A binder at this site must satisfy exposed backbone groups that need hydrogen bonds while fitting among hydrophobic side chains and charged arginines. The target is an alpha/beta hydrolase family esterase from Streptomycetaceae, and the binder is a 67-residue minibinder. Nothing here has been made or assayed: structures and outcomes alike are computed.

Target sequence: MPMRTASVTAAHRMASALACALPDRLAAVAPVAGLRAGRPDPADESLPDPASCRPAKPVPVLAFHGQQDHTNPYDGGGSAAWRYPVPVALSRWAELNGCRPGATTAPITENVTLTTYRGCHPGAETALYTVVDGGHTWPGSPYESEGNGTTTREIDANTLIWRFFRRHHH

Starting binder: MKFKSPPGKFYGASFETKDEVHLLLVKGDKIKSVKLKDSNIKKVKLNEDTDELIFVSDKGNETKVPI

Predicted starting complex, target first:
């Protein structure tokens, strides 16, 4: 009775897996270069399998992803665990979080945009920072990531994640 | 020190490398950083008596993380 198991099938990524599995224990999640909404649908890998991620409660999501990420490609493809594009993953989280259809995208800096869904269940913020020239990197990191492409200095993911967590303290 | 997660809840952030996941967990006023060898997670378990997460990877590795 004390052990609770939440199964997340193969091809699922860590912070996203927590949100799918334990929505009642999470105040918010911030996947960096790893946003998923369940495994790829075996019938159509351009979409997530809805059966593989059915959280019973909304979970606030603020994600970050580089458009030049060749490890976890923004536009989909990659390994069997990846397949569907990052914007598709965000759209699925918007559905799970009860947001109105249709995102808005606004420039934040020269190479960074913010995509936001609105009208979500109360507190279920659903947004994605896209780094247009960014690789498979942590935005704002002072360390160069050999072979992973550009690390933007235009935003600092630590600062943005901390602010995001602070507004979801309920 | 001024900021705490809600009672009974935590926050999670992650960054994935080719073969590893860096997971940041925030509960109360505590921050925990965990590195897991496998980026593909098959199952997440929670022992609610001990507040211990158990990540089971596709390769069968289990990693226990106290929250």
């Amino acid at each position: 009775m004390p052990m609770r198991t939440a199964s997340v099938t193969a091809a699922h990524r860590m912070a996203s897996a927590l949100a799918c599995a334990l929505p009642d224990r999470l105040a918010a999640v911030a996947p960096v270069a790893g946003l998923r909404a369940g495994r790829p649908d075996p019938a159509d890998e351009s979409l997530p399998d809805p059966a593989s991620c059915r959280p019973a409660k909304p979970v606030p999501v603020l994600a970050f992803h580089g458009q030049q990420d060749h490890t976890n490609p923004y536009d989909g493809g990659g390994s069997a665990a990846w397949r569907y594009p990052v914007p598709v993953a965000l759209s699925r989280w918007a559905e799970l979080n009860g947001c109105r259809p249709g995102a808005t995208t606004a420039p934040i800096t020269e190479n960074v945009t913010l995509t936001t869904y609105r009208g979500c269940h109360p507190g279920a913020e659903t947004a994605l920072y896209t780094v247009v020239d960014g690789g498979h990197t942590w935005p704002g990191s002072p360390y160069e990531s050999e072979g992973n492409g550009t690390t933007t200095r235009e935003i600092d993911a630590n600062t943005l994640i901390w602010r995001f967590f602070r507004r979801h303290h309920h | 020190m001024k900021f705490k997660s809600p009672p009974g809840k935590f926050y999670g952030a992650s960054f994935e490398t080719k073969d590893e996941v860096h997971l940041l967990l925030v509960k109360g006023d505590k921050i925990k950083s965990v590195k897991l060898k496998d980026s593909n997670i098959k199952k997440v378990k929670l022992n609610e008596d001990t507040d211990e997460l158990i990540f089971v990877s596709d390769k069968g590795n289990e990693t226990k993380v106290p929250i």

Every mutation is in the binder. Each variant is built on the current lead, initially the starting binder, and compared with it.

## Variant 1

Q: Where does the Lys18Pro, Val26Ile, Ile31Ser variant land relative to the current lead?

A: Far below it in the prediction, with no reliable pose. Binder Val26 only grazes target Phe165, and the other two positions make no lasting contact, so lost contacts explain little. Proline might strain the binder's loop, but no mutation is isolated.

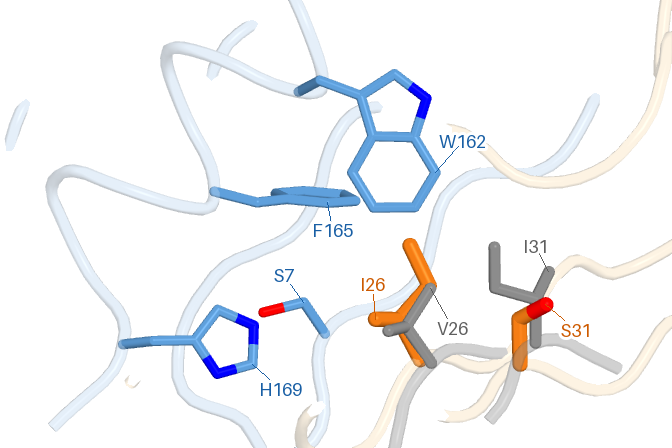
Val26Ile and Ile31Ser with target Trp162 and Phe165; old side chains are gray, new ones orange and target residues blue. Each close-up shows one of several predicted models, with close polar atoms joined by dashes; the description keeps to bonds found in a majority of the models.

## Variant 2

Q: Does the His22Lys, Asn47Asp variant bind more tightly or more loosely?

A: Neither; it is predicted to bind about as well, so the lead stays. Binder position 22 remains off the interface. Asp47 loosens the packing that Asn47 has with target Met3, while binder Glu48 picks up target Arg4, perhaps compensating.

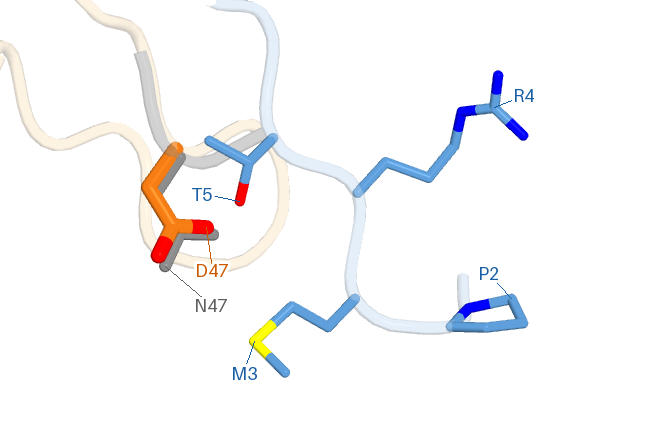
Asn47Asp with target Met3, Arg4 and Thr5.

## Variant 3

Q: In what direction, if any, would Phe10Ser with Ser39Gln move binding?

A: Sharply downward, by prediction, leaving no dependable pose. Binder Phe10 rests against target Arg25 and Leu26 and makes backbone hydrogen bonds to Arg25 and Ala27, whereas binder Ser39 is peripheral. Losing the ring that may steady those bonds is the likelier cause.

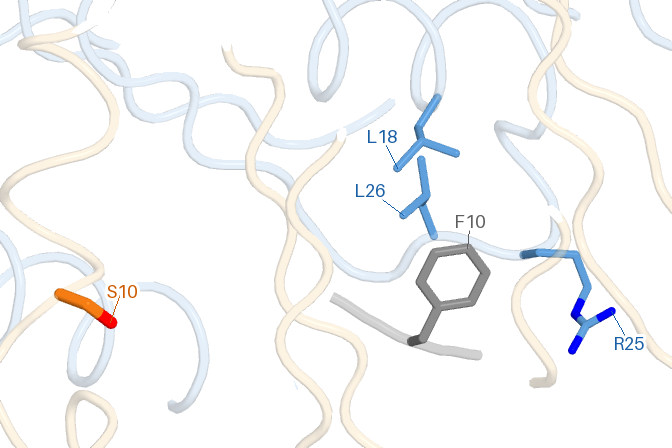
Phe10Ser, overlaid on the earlier pose, with target Leu18, Arg25 and Leu26.

## Variant 4

Q: How would Pro6Asp, Glu16Leu and Glu48Val change the interaction?

A: They are predicted to weaken it greatly, and no convincing complex forms. In the lead, binder Pro6 lies against target Ala27, His169 and His170, Glu16 forms a salt bridge with target Arg13, and Glu48 brushes target Arg4. Their contributions cannot be separated.

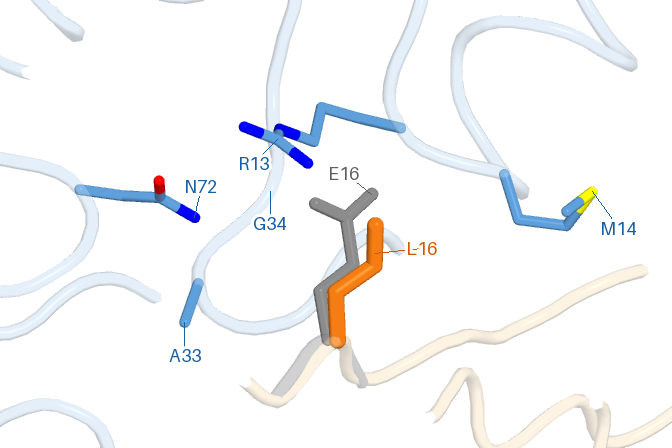
Glu16Leu with target Arg13, Met14 and Ala33.

## Variant 5

Q: Is the Gly12Val, Ser14Asp, Asn47Asp variant predicted to bind more strongly?

A: Yes, and it becomes the current lead. Binder Val12, in the first strand, keeps glycine's backbone bonds to target Ala28 and Ala30 and adds packing against Ala15, Leu18 and Val29. Binder Asp14 hydrogen-bonds to the backbone of target Met14 as well as Ala15, while Asp47 makes little contact. Filling a hydrophobic gap and capping the start of a target helix are both plausible gains.

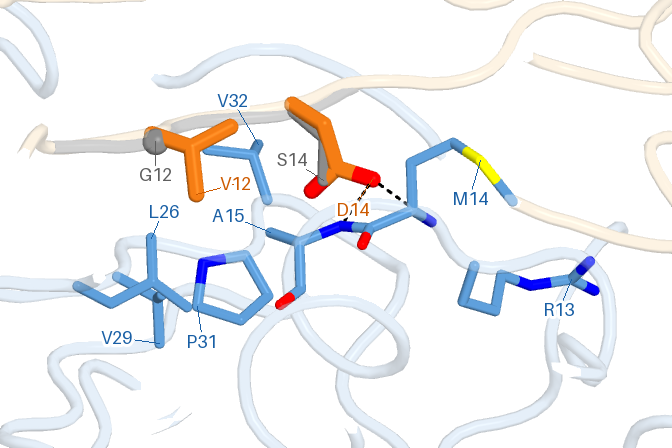
Gly12Val and Ser14Asp with target Met14, Ala15 and Val29.

## Variant 6

Q: Would Ser5Ala, Val12His and Asp14Ser hurt the binder's grip?

A: Yes, the modelled grip weakens severely and the pose becomes uncertain. Binder position 5 makes no lasting contact, and Ser14 merely restores the starting residue. Suspicion falls on His12, probably too bulky and polar for the space beside target Ala15, Leu18 and Val29.

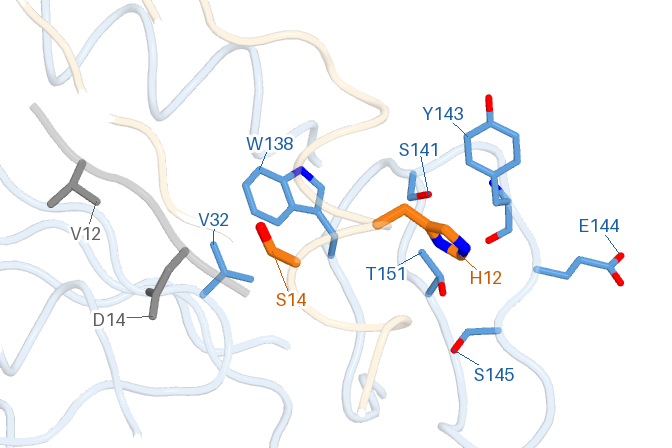
Val12His and Asp14Ser, overlaid on the earlier pose, with target Val32 and Trp138.

## Variant 7

Q: Where does Phe3Met, Tyr11Ala, Asp14Asn land against the current lead?

A: On par in the prediction, so it is not adopted. Binder Met3 loses the contacts of Phe3 around target Trp162. Ala11 still touches target Ala28 and Phe165 but loses Ala27 and His168, and Asn14 keeps the bond to target Ala15. A new backbone bond between binder Lys42 and target Val8 may help, though the contacts do not fully explain this tolerance.

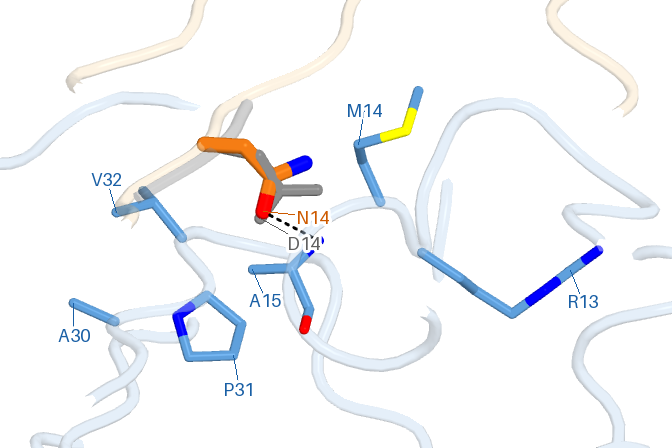
Asp14Asn with target Met14, Ala15, Ala30 and Val32.

## Variant 8

Q: Does Tyr11His with Val44Ala bind more tightly or more loosely?

A: Much more loosely, as predicted, with no trustworthy pose. Histidine brings a more polar ring to the position facing target Phe165. Alanine shrinks binder Val44, which touches target Met14 and pairs with the backbone of Val8. Since the previous variant tolerates Ala11, losing tyrosine alone seems insufficient; added polarity or the smaller residue 44 could be responsible.

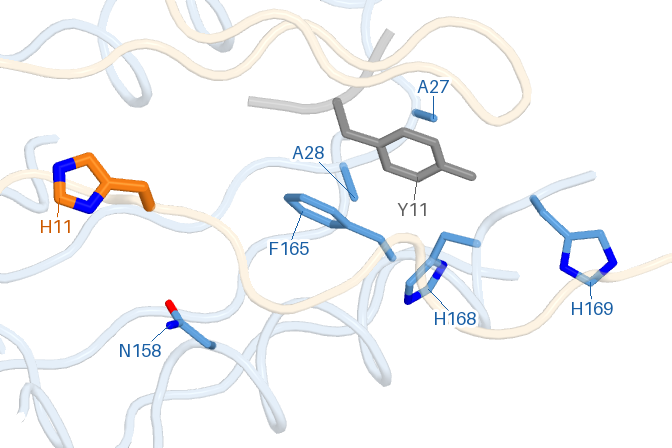
Tyr11His, overlaid on the earlier pose, with target Ala28, Phe165 and His168.

## Variant 9

Q: Which way, if any, would Phe15Ala and Asp49Lys move binding?

A: Downward, in the prediction. Binder Phe15 spans target Val32, Ala33, His136, Thr137 and Trp138, while alanine reaches only Val32 and Trp138. Binder Lys49 gives up the aspartate's hydrogen bond to the backbone of target Met3, and some neighboring strand pairing disappears. Both mutations plausibly cost something.

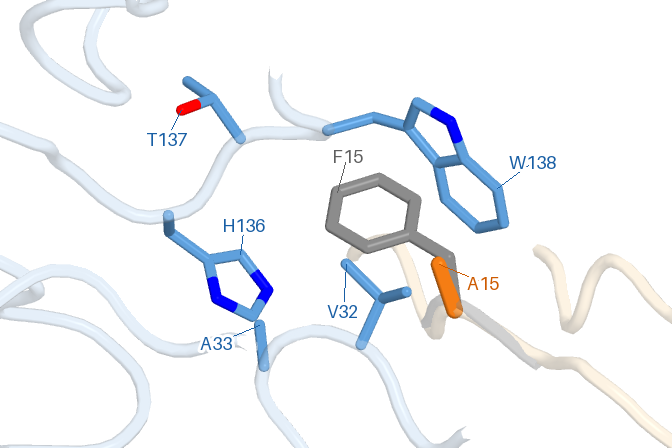
Phe15Ala with target Val32, His136 and Trp138.

## Variant 10

Q: How would Asp14Tyr and Leu46Arg change the interaction?

A: They would weaken it drastically, by prediction, leaving the pose unresolved. Tyrosine probably crowds the spot where binder Asp14 meets the backbone of target Met14 and Ala15. Binder Leu46 lies against target Leu22 and Arg25, so arginine there could both spoil hydrophobic packing and meet a like charge.

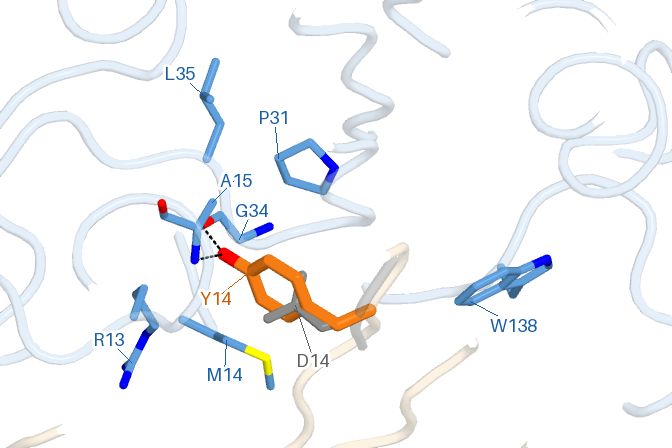
Asp14Tyr with target Met14, Ala15 and Pro31.

## Variant 11

Q: Is Ile31Ser with Lys59Asp predicted to bind more strongly?

A: Yes, and it takes over as the current lead. Binder Ser31 touches target Trp162, as isoleucine does, and loop position 59 stays off the interface. Binder Leu24 gains target Trp162 and Ile54 gains target Met3, but some backbone bonds are lost, so the contacts give no clear explanation. Ser31 alone is now an unlikely cause of the result in variant 1.

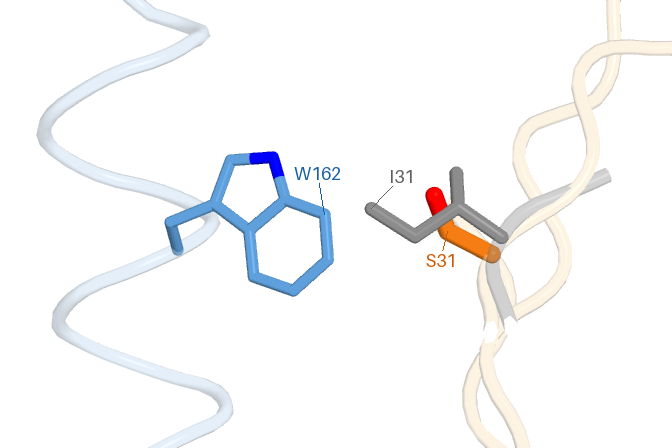
Ile31Ser with target Trp162.

## Variant 12

Q: Would Asp14Ser and Phe15Pro hurt the binder's grip?

A: Yes, the predicted loss is large. Binder Ser14 drops the side-chain hydrogen bonds to target Met14 and Ala15, and Pro15 keeps only Trp138 from the target patch that phenylalanine covers. Proline also lacks a backbone NH and suits strands poorly, probably compounding the loss of the ring.

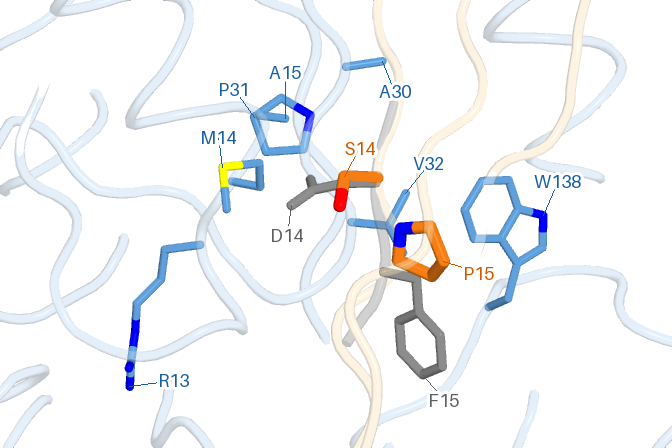
Asp14Ser and Phe15Pro with target Met14, Ala15, Val32 and Trp138.

## Variant 13

Q: Where does Tyr11Leu with Lys42Met land against the current lead?

A: Level with it in the prediction, so the lead is unchanged. Binder Leu11 preserves packing against target Ala27, Ala28 and Phe165 without tyrosine's hydrogen bonds, suggesting that they are dispensable. Binder position 42 only skims target Val8 and Thr9 with either side chain.

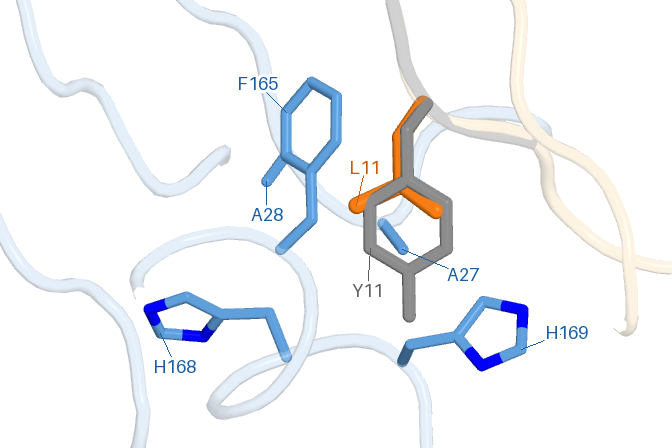
Tyr11Leu with target Ala27, Ala28 and Phe165.

## Variant 14

Q: Does Tyr11Phe with Val12Ile bind more tightly or more loosely?

A: More tightly, as modelled, and it becomes the current lead. Binder Phe11 sheds the hydroxyl but keeps the ring against target Ala27, Ala28, Phe165 and His168. Ile12 retains its backbone bonds and target Ala15, exchanging Leu18 for Val29, and binder Met1 gains target Trp162. A snugger hydrophobic fit is a reasonable inference, though neither mutation can take sole credit.

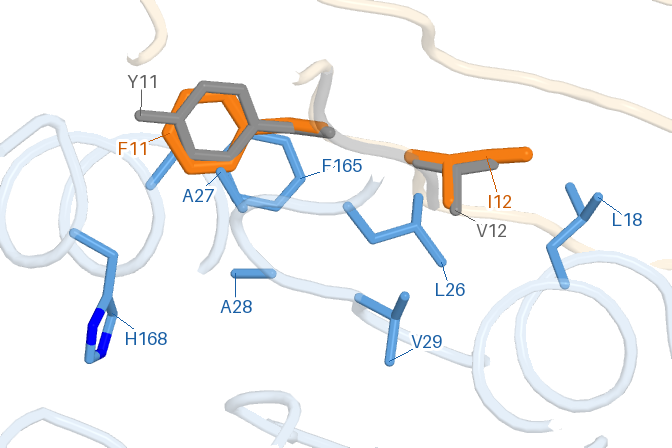
Tyr11Phe and Val12Ile with target Ala28, Val29, Phe165 and His168.

## Variant 15

Q: In what direction, if any, would Phe3Leu and Asp14Glu move binding?

A: Predicted binding moves downward. Binder Leu3 keeps target Trp162, Phe165 and Arg166 but loses His169. Glu14 makes the same contacts as aspartate, while binder Val21 loses target Met14 and Lys42 loses its backbone bond to target Val8. Because variant 7 tolerates losing Phe3, the longer acid may be the problem, though the contacts do not settle it.

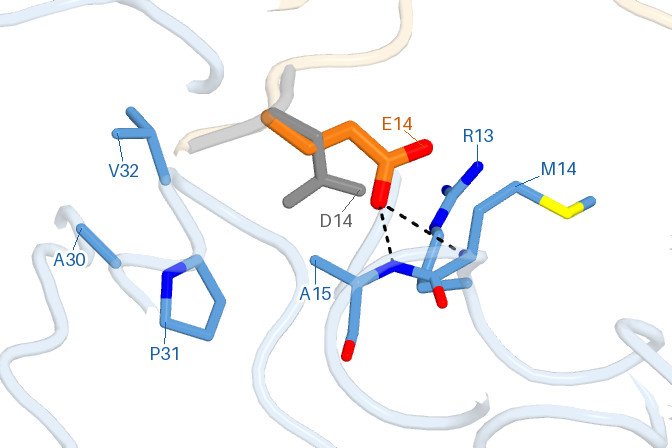
Asp14Glu with target Met14, Ala15, Ala30 and Val32.

## Variant 16

Q: How would Glu16Lys and Leu24Ser change the interaction?

A: Hardly at all, by prediction, and the lead stands. Binder Glu16 no longer has its salt bridge in this lead, and its bond to target His136 uses the backbone, which lysine preserves. That may be why charge reversal is tolerated beside target Arg13. Binder Ser24 lets go of target Trp162 without evident cost.

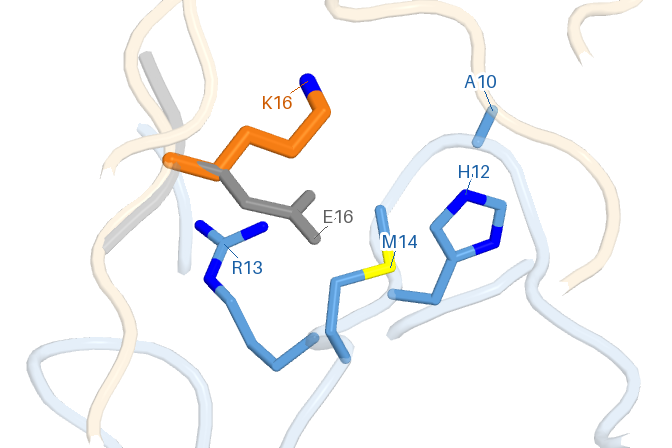
Glu16Lys with target His12, Arg13 and Met14.

## Variant 17

Q: Is Ile12Trp with Leu46Trp predicted to bind more strongly?

A: No, it appears far weaker and adopts a different pose. Binder Trp46 still touches target Leu22 and Arg25, but Trp12 loses the backbone bonds to target Ala28 and Ala30 and moves to Trp138. The indole is probably too large for the space isoleucine fills.

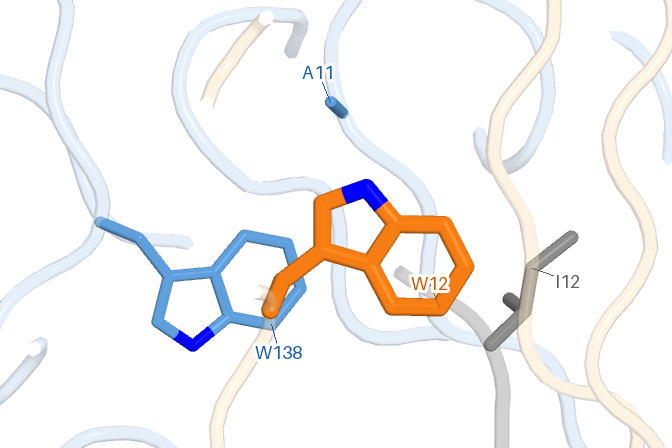
Ile12Trp with target Ala11 and Trp138, the old binder overlaid on the new pose.

## What this target wants

The best design is variant 14, which carries Tyr11Phe, Gly12Ile, Ser14Asp, Ile31Ser, Asn47Asp and Lys59Asp. It is predicted to bind far better than the starting binder, with a confidently modelled interface.

Final binder: MKFKSPPGKFFIADFETKDEVHLLLVKGDKSKSVKLKDSNIKKVKLDEDTDELIFVSDDGNETKVPI

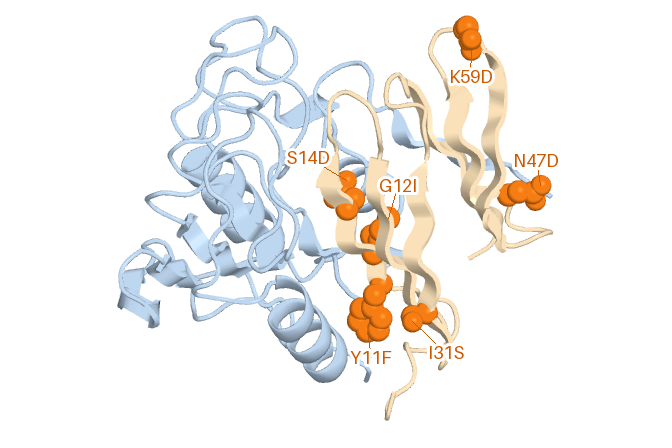
The final complex, with the target pale blue, the binder pale orange and side chains that differ from the start as orange spheres.

The predictions favor a binder that pairs backbone with backbone in two places: binder residues 10 to 14 along target Arg25 to Val32, and binder residues 42 to 46 along target Arg4 to Val8.

Around that pairing, they favor a branched aliphatic side chain, isoleucine or valine, at binder position 12, and a short hydrogen-bond acceptor at 14, preferably aspartate. Phenylalanine suits positions 10 and 15. It also suits 11, although other nonpolar residues are tolerated there. Val44 and Leu46 are worth keeping against the target's hydrophobic Met14, Leu18 and Leu22. Binder positions 16, 22 and 24 appear more forgiving.

The predictions argue against large rings at binder positions 12 and 14, histidine at 11, stripping the ring from 10 or 15, proline in the first strand, and arginine at 46. Every variant combines mutations, so each of these preferences remains an inference.